# Minibinder recognition of a Saprochaete ingens cell wall protein

The target is the hyphally-regulated cell wall protein N-terminal domain-containing protein of Saprochaete ingens.

Target sequence: MKFFALASAFFALAQAEIQPSKSVQLSFTSTHERFVNRPLSSGSPANAIGFYPDSSTLFVGYQLPDGRIRVGGVDTWLTINSAKQLAVVSAQTTGPANFDVTSEGNLVFNGSDTFSILNESGNWIVYTSDATFPATAYIGPSVKIAVHYY

Starting binder: DEEEYFKEGVHNMYVLMKIVLKTYPGDDKRARRVFKKQLKIIEKRFKKSKYKKEIKKAKKKVWKEFEKALNQ

Computed backbone of the complex, before any changes:
């Protein structure tokens, strides 16, 4: 039965949650057709979170009870970096960031469920609402980030 | 703990399968391209792990399940 148990373990791991966390996927919610329901990705080399129209990667995380969100299988975390971007970073590089989710299912950081987005070389990078930008920045509409549990 | 990260990696593969199938309905070519790359990214996280062989086996199994779902 050990072989059967090992095969069942892969399926059971996908369903039974060996971790106390929930799998999450992120997407924009917006009134703007370009951004509504667009799934978020991390950039290459898997740093800033945003809408990358040509990306062949998607962000998936694991939300812990304390509000931290880890990238599965590695010691990397969703956080806000020094540039005020939503980003995936090593735990060794950045202290913890705690996220909440509104009753409507939207991501909250530091009491705000609203994020800024900036076009950077054709990709829409997510910043906290308190970020400031130069006058030459290509700023998109304010967005919310829907949290989808799997 | 490396075992917990391995389990999370396998779980992540199955979650990504569901997400990709939902994100690109009727666009099998893009779904295949995106999921194949995502599986390689997950596998690469384990290149120095004692679970390197196991994650590769999991990737192959998940890919077969994904192909089956696309052909339905």
């Amino acid at each position: 039965m050990k072989f059967f148990a090992l095969a069942s373990a892969f399926f059971a791991l996908a369903q039974a949650e060996i971790q106390p966390s929930k799998s999450v996927q992120l997407s924009f919610t917006s009134t703007h057709e370009r951004f509504v329901n667009r799934p978020l990705s991390s950039g290459s080399p898997a740093n800033a979170i945003g809408f990358y129209p040509d990306s062949s990667t998607l962000f998936v995380g694991y939300q812990l009870p304390d509000g931290r969100i880890r990238v599965g299988g590695v010691d990397t975390w969703l956080t806000i970096n020094s540039a005020k971007q939503l980003a995936v970073v090593s735990a060794q590089t950045t202290g913890p960031a705690n996220f909440d989710v509104t009753s409507e299912g939207n991501l909250v950081f530091n009491g705000s469920d609203t994020f800024s987005i900036l076009n950077e070389s054709g990709n829409w990078i997510v910043y906290t609402s308190d970020a400031t930008f130069p006058a030459t920045a290509y700023i998109g509409p304010s967005v919310k980030i829907a949290v989808h549990y799997y | 703990d490396e075992e917990e990260y391995f389990k999370e990696g396998v779980h992540n593969m199955y979650v990504l399968m569901k997400i990709v199938l939902k994100t690109y309905p009727g666009d099998d070519k893009r779904a295949r391209r995106v999921f194949k790359k995502q599986l390689k990214i997950i596998e690469k996280r384990f290149k120095k792990s004692k679970y390197k062989k196991e994650i590769k086996k999991a990737k192959k199994k998940v890919w077969k399940e994904f192909e089956k779902a696309l052909n339905q």

All structures and binding effects described here are computed rather than measured.

## Round 1: I19V, R45K

Binder Ile19, in helix 1, rests against target Gln25 and Tyr150; Arg45, in helix 2, touches Val74 and hydrogen-bonds to the Gly72 backbone. The variant is predicted to behave much like the starting design, which remains the parent sequence. Val19 keeps both partners, while Lys45 loses the apparently dispensable hydrogen bond.

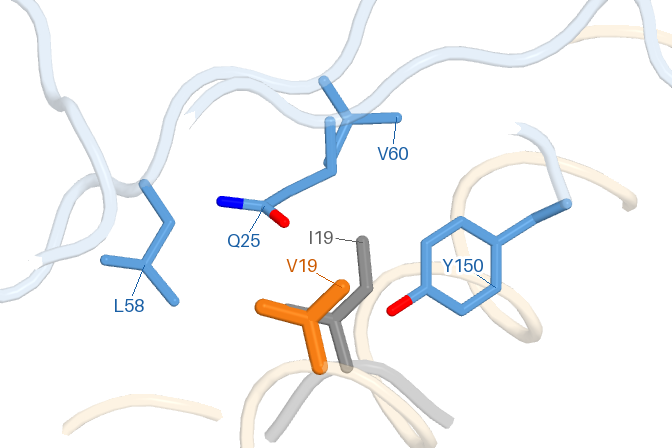
I19V beside target Gln25, Leu58, Val60 and Tyr150, with the old side chain gray, the new one orange and target residues blue. In every panel, a dashed line is a polar contact in that particular model; some don't hold up in repeat predictions, and the text doesn't count them.

## Round 2: I19V, Q38K

I19V now accompanies a mutation of binder Gln38, which touches target Thr57 and Leu58 and hydrogen-bonds to the latter's backbone. Predicted affinity declines sharply, and no reliable binding mode emerges. Since Val19 was tolerated before, the long, charged Lys38 is the likelier cause.

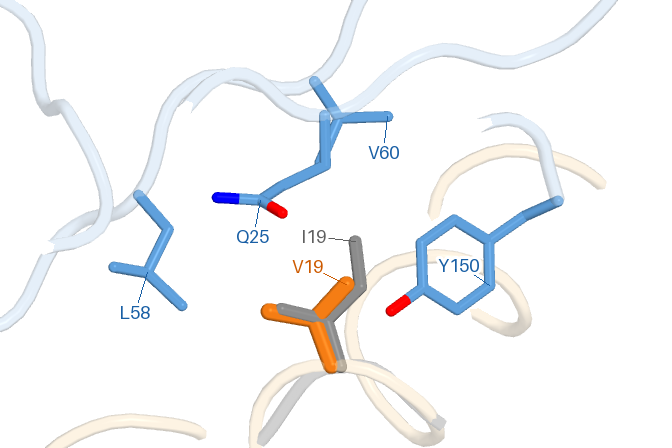
I19V near target Gln25, Val60 and Tyr150, superimposed on the parent's pose.

## Round 3: V34Q, F46W

In helix 2, binder Val34 contacts target Ser56, and Phe46 contacts Gly73. Checked in silico, the pair looks like an upgrade and becomes the parent sequence. Gln34 only grazes Asp54, while Trp46 stays against Gly73. A broader ring may better cover the backbone that glycine leaves exposed, although neither mutation is isolated.

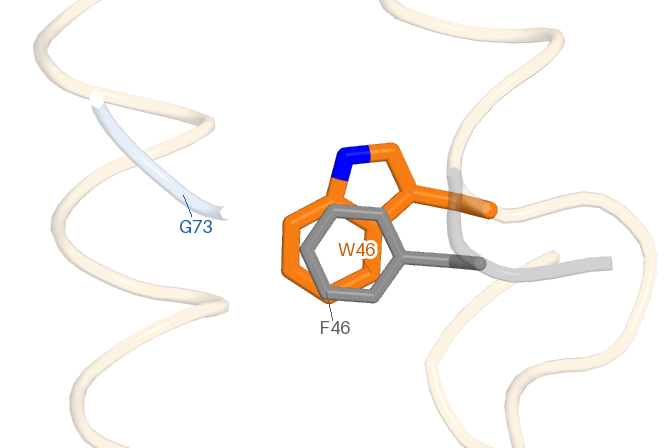
F46W beside target Gly73.

## Round 4: Y5F, L16V, T23D

Binder Tyr5 lies against target Arg70, Gly73, Val74 and Asp75; Leu16 touches Leu58 and Val60, and Thr23 touches Pro39. The variant is predicted to be a severely compromised binder. Phe5, lacking the hydroxyl, loses Asp75, while Val16 and Asp23 scarcely reach their partners. Contact loss along helix 1 probably adds up.

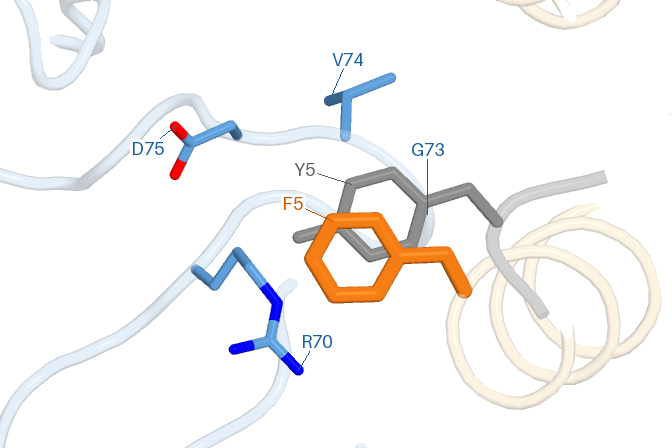
Y5F with target Arg70, Gly73, Val74 and Asp75.

## Round 5: Q38F, I41T

Binder Gln38 hydrogen-bonds to the backbone of target Ser56 and Leu58, and Ile41 leans on Thr57. Modelled affinity drops steeply, with no dependable placement of the binder. Phenylalanine may crowd this loop without offering side-chain hydrogen bonds, and threonine provides less nonpolar surface.

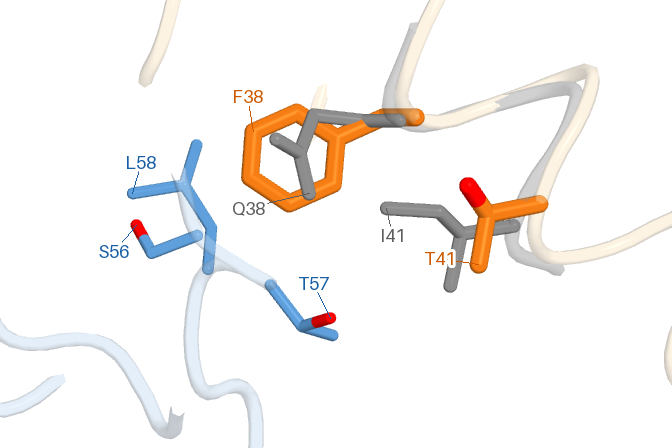
Q38F and I41T near target Ser56, Thr57 and Leu58, superimposed on the parent's pose.

## Round 6: E4D, E8K, Q34I

Binder Glu8 forms a salt bridge with target Arg70, hydrogen-bonds to the Gly73 backbone and touches Tyr62 and Gly72. Glu4 and Gln34 make only glancing contacts. In the computed complex, this looks like a downgrade. The binder shifts, Lys8 bonds to the backbone of target Ser21, and Asp4 and Ile34 remain marginal. Charge reversal near Arg70 is a plausible cause.

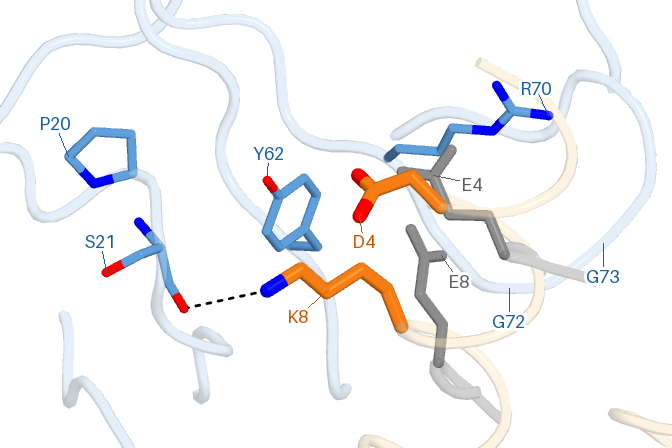
E8K and E4D with target Ser21, Tyr62, Arg70 and Gly73.

## Round 7: H11Y, V20I, Q38E

Binder His11 hydrogen-bonds to target Ser23, Val20 brushes Leu58, and Gln38 bonds to the Ser56 and Leu58 backbone. The variant is expected to be a much weaker binder. Yet Tyr11, though losing its Ser23 bond, reaches Pro20, Tyr62 and Tyr150; Glu38 still engages the loop, and Ile20 changes little. The contacts do not readily explain so large a loss.

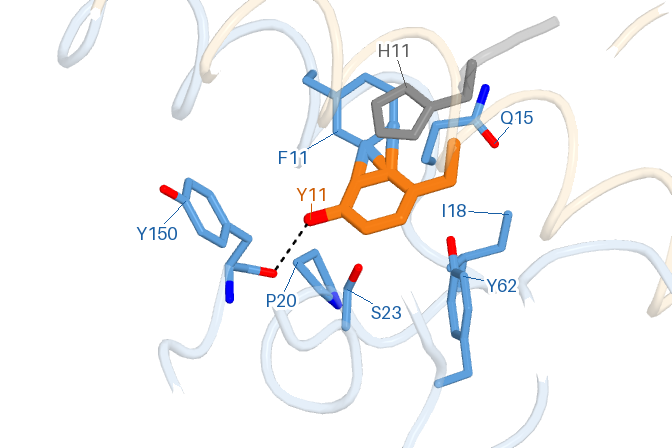
H11Y with target Pro20, Ser23, Tyr62 and Tyr150.

## Round 8: E8Q, G9A, I19Q

Binder Glu8 pairs with target Arg70, Gly9 skims Gly73, and Ile19 meets Gln25 and Tyr150. Predicted affinity falls heavily, and the binder's position becomes uncertain. Neutral Gln8 cannot form the salt bridge, though the added methyl at 9 or polarity at 19 could also contribute.

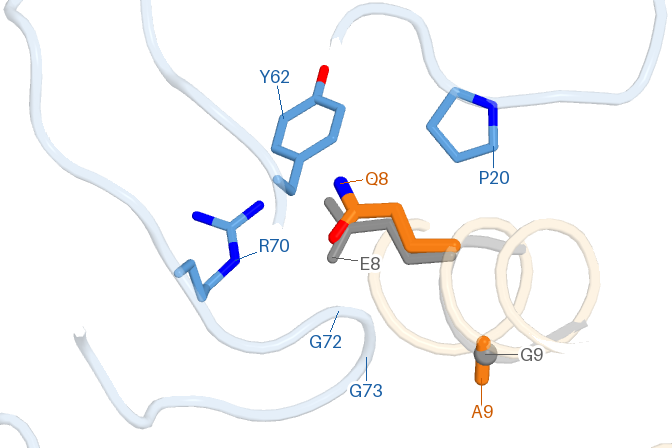
E8Q and G9A near target Tyr62, Arg70 and Gly73, superimposed on the parent's pose.

## Round 9: Y5R, Q38S, R45K

Binder Tyr5 spans target Arg70 and Gly73 through Asp75, Gln38 bonds to the loop around Thr57, and Arg45 touches Val74. Computationally, the combination looks like an upgrade, and it becomes the parent sequence. Arg5 lies against Gly73 and Arg70 despite the like charge, Ser38 hardly reaches its loop, and Lys45 keeps Val74. Binder Trp46 gains a hydrogen bond to the Gly72 backbone. A smaller residue at 38 may let the helices settle, but the credit cannot be divided.

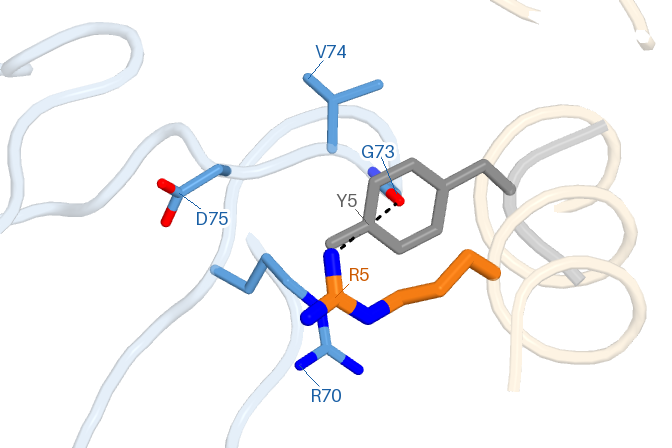
Y5R with target Arg70, Gly73, Val74 and Asp75.

## Round 10: E8Y, W46Y

Binder Glu8 holds target Arg70 and touches Tyr62 and Gly73; Trp46 covers Gly73 and Val74 and bonds to the Gly72 backbone. The variant is predicted to be a far poorer binder, with no trustworthy docking geometry. Losing the carboxylate while reshaping the ring at 46 probably unsettles recognition of this glycine-rich loop.

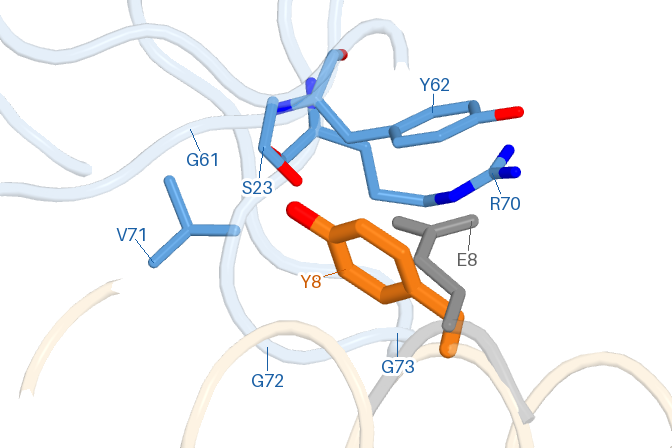
E8Y near target Tyr62, Arg70 and Gly73, superimposed on the parent's pose.

## Round 11: N12L, R30K

Binder Asn12 touches target Val60, and Arg30 hydrogen-bonds to the Pro53 backbone. Computed affinity declines greatly. Leu12 contacts Val60 and Gly72, but Lys30 loses its bond, and binder Glu8 leaves Tyr62 and Gly73. Leucine may fit poorly among polar backbone groups, disturbing its neighbors.

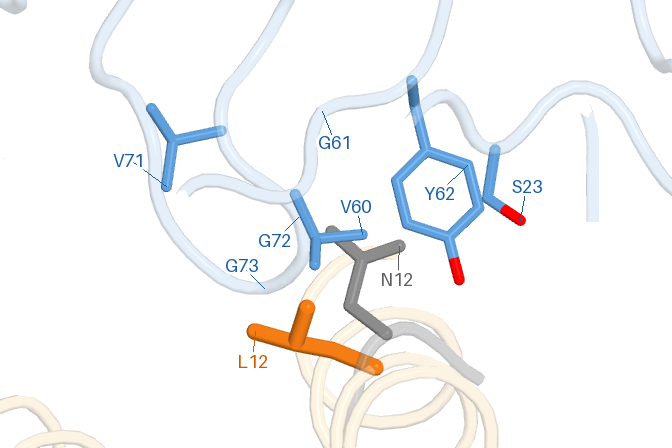
N12L with target Val60, Tyr62 and Gly72.

## Round 12: I19V, Q34V, K37D

Binder Ile19 contacts target Gln25 and Tyr150, Gln34 skirts Asp54 through Ser56, and Lys37 touches Ser56. Modelled together, the mutations look like an upgrade and give the next parent sequence. Val19 adds Val60, the restored Val34 nestles against Ser56, Thr57 and Leu58, and Asp37 hydrogen-bonds to Ser56. Binder Ser38 now bonds to the Leu58 backbone. Shorter side chains seem collectively to allow a closer fit.

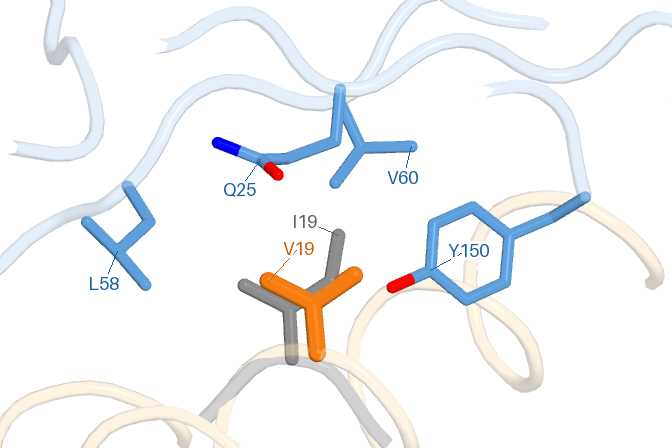
I19V with target Gln25, Leu58, Val60 and Tyr150.

## Round 13: G9A, N12L, Y14K

Binder Gly9 grazes target Gly72 and Gly73, Asn12 hydrogen-bonds to Ser23 and touches Gly72, and Tyr14 has no lasting partner. The variant is predicted to be a badly compromised binder. Leu12 meets Val60 and, through its backbone, Tyr62, but loses Ser23; Ala9 and Lys14 add no firm contact. This repeated setback with leucine suggests that position 12 prefers a small polar amide.

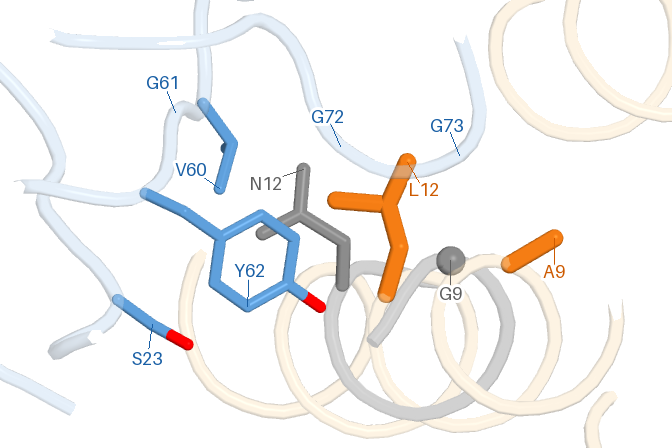
N12L and G9A with target Ser23, Val60, Tyr62 and Gly73.

## Round 14: R5H, V15I, I41S

Binder Arg5 now forms a salt bridge with target Asp75 and bonds to the Gly73 backbone. Val15 sits against Ser23, Val60 and Tyr150, and Ile41 against Thr57. For this variant, predicted affinity declines. Ile15 keeps its partners, but His5 loses those polar links and Ser41 leaves Thr57, so the shortened side chains are the likelier causes.

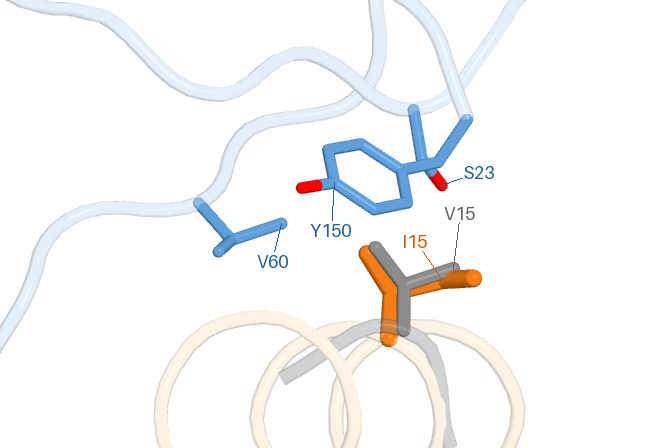
V15I with target Ser23, Val60 and Tyr150.

## Round 15: R5F, W46L

Binder Arg5 links target Gly73 and Asp75, while Trp46 covers Gly73 and Val74. In silico, the pair looks like a downgrade. Phe5 retains contact with Arg70 and Gly73 but cannot make the salt bridge, and Leu46 scarcely reaches Gly73. Both losses plausibly loosen the hold on this loop.

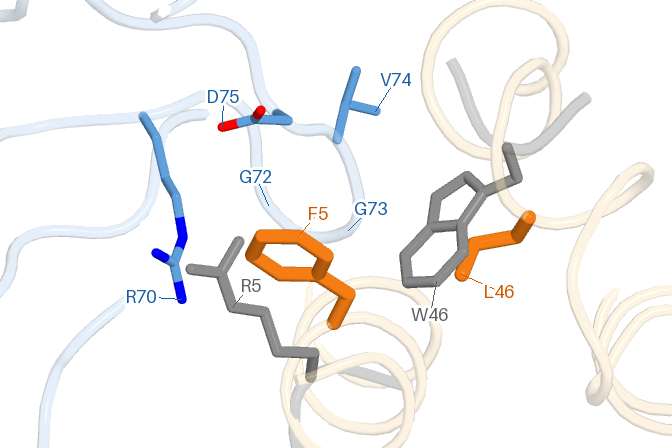
R5F and W46L with target Arg70, Gly73, Val74 and Asp75.

## Round 16: E8K, V15K, V19E

Binder Glu8 pairs with target Arg70, while Val15 and Val19 share Val60 and Tyr150. The variant is modelled as a drastically weaker binder, without a credible bound arrangement. Likely reasons are repulsion from Arg70 and the cost of placing charges on a largely nonpolar patch.

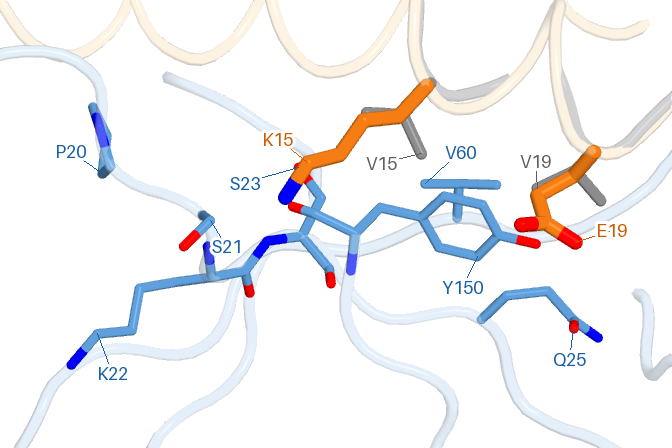
V19E and V15K near target Ser23, Gln25, Val60 and Tyr150, superimposed on the parent's pose.

## What the predictions favor

The best design comes from round 12. It carries Y5R, I19V, K37D, Q38S, R45K and F46W, has a confidently modelled interface, and is predicted to bind far better than the start.

Final binder: DEEERFKEGVHNMYVLMKVVLKTYPGDDKRARRVFKDSLKIIEKKWKKSKYKKEIKKAKKKVWKEFEKALNQ

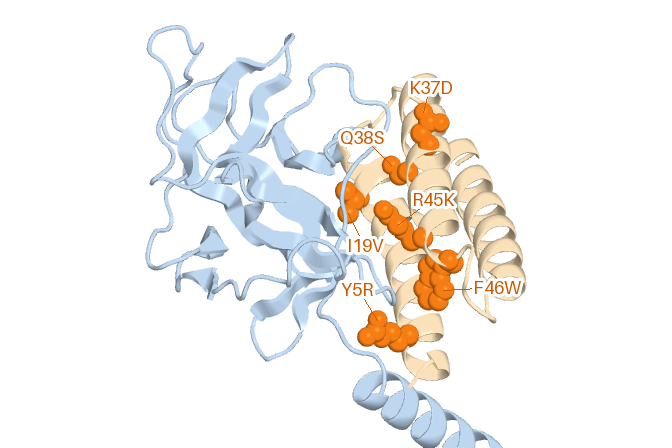
The final complex, with target pale blue, binder pale orange and side chains that differ from the start as orange spheres.

Because mutations came in groups, individual preferences remain inferences. At the target's loop from Arg70 to Asp75, the predictions favor binder Glu8 opposite Arg70, Arg5 reaching Asp75, and a broad Trp46 ring over Gly73 and Val74. Target Ser23 suits the hydrogen-bonding side chains of binder His11 and Asn12, while the Val60 and Tyr150 patch suits aliphatic residues at 15, 16 and 19. Along target Ser56 to Leu58, compact Val34, Asp37 and Ser38 are favored, with nonpolar Ile41 against Thr57.

The predictions argue against removing the negative charge at binder position 8, placing leucine at 12, introducing polar or charged groups at 15 and 19, using bulky or charged residues at 38, and shrinking the side chains at 41 and 46.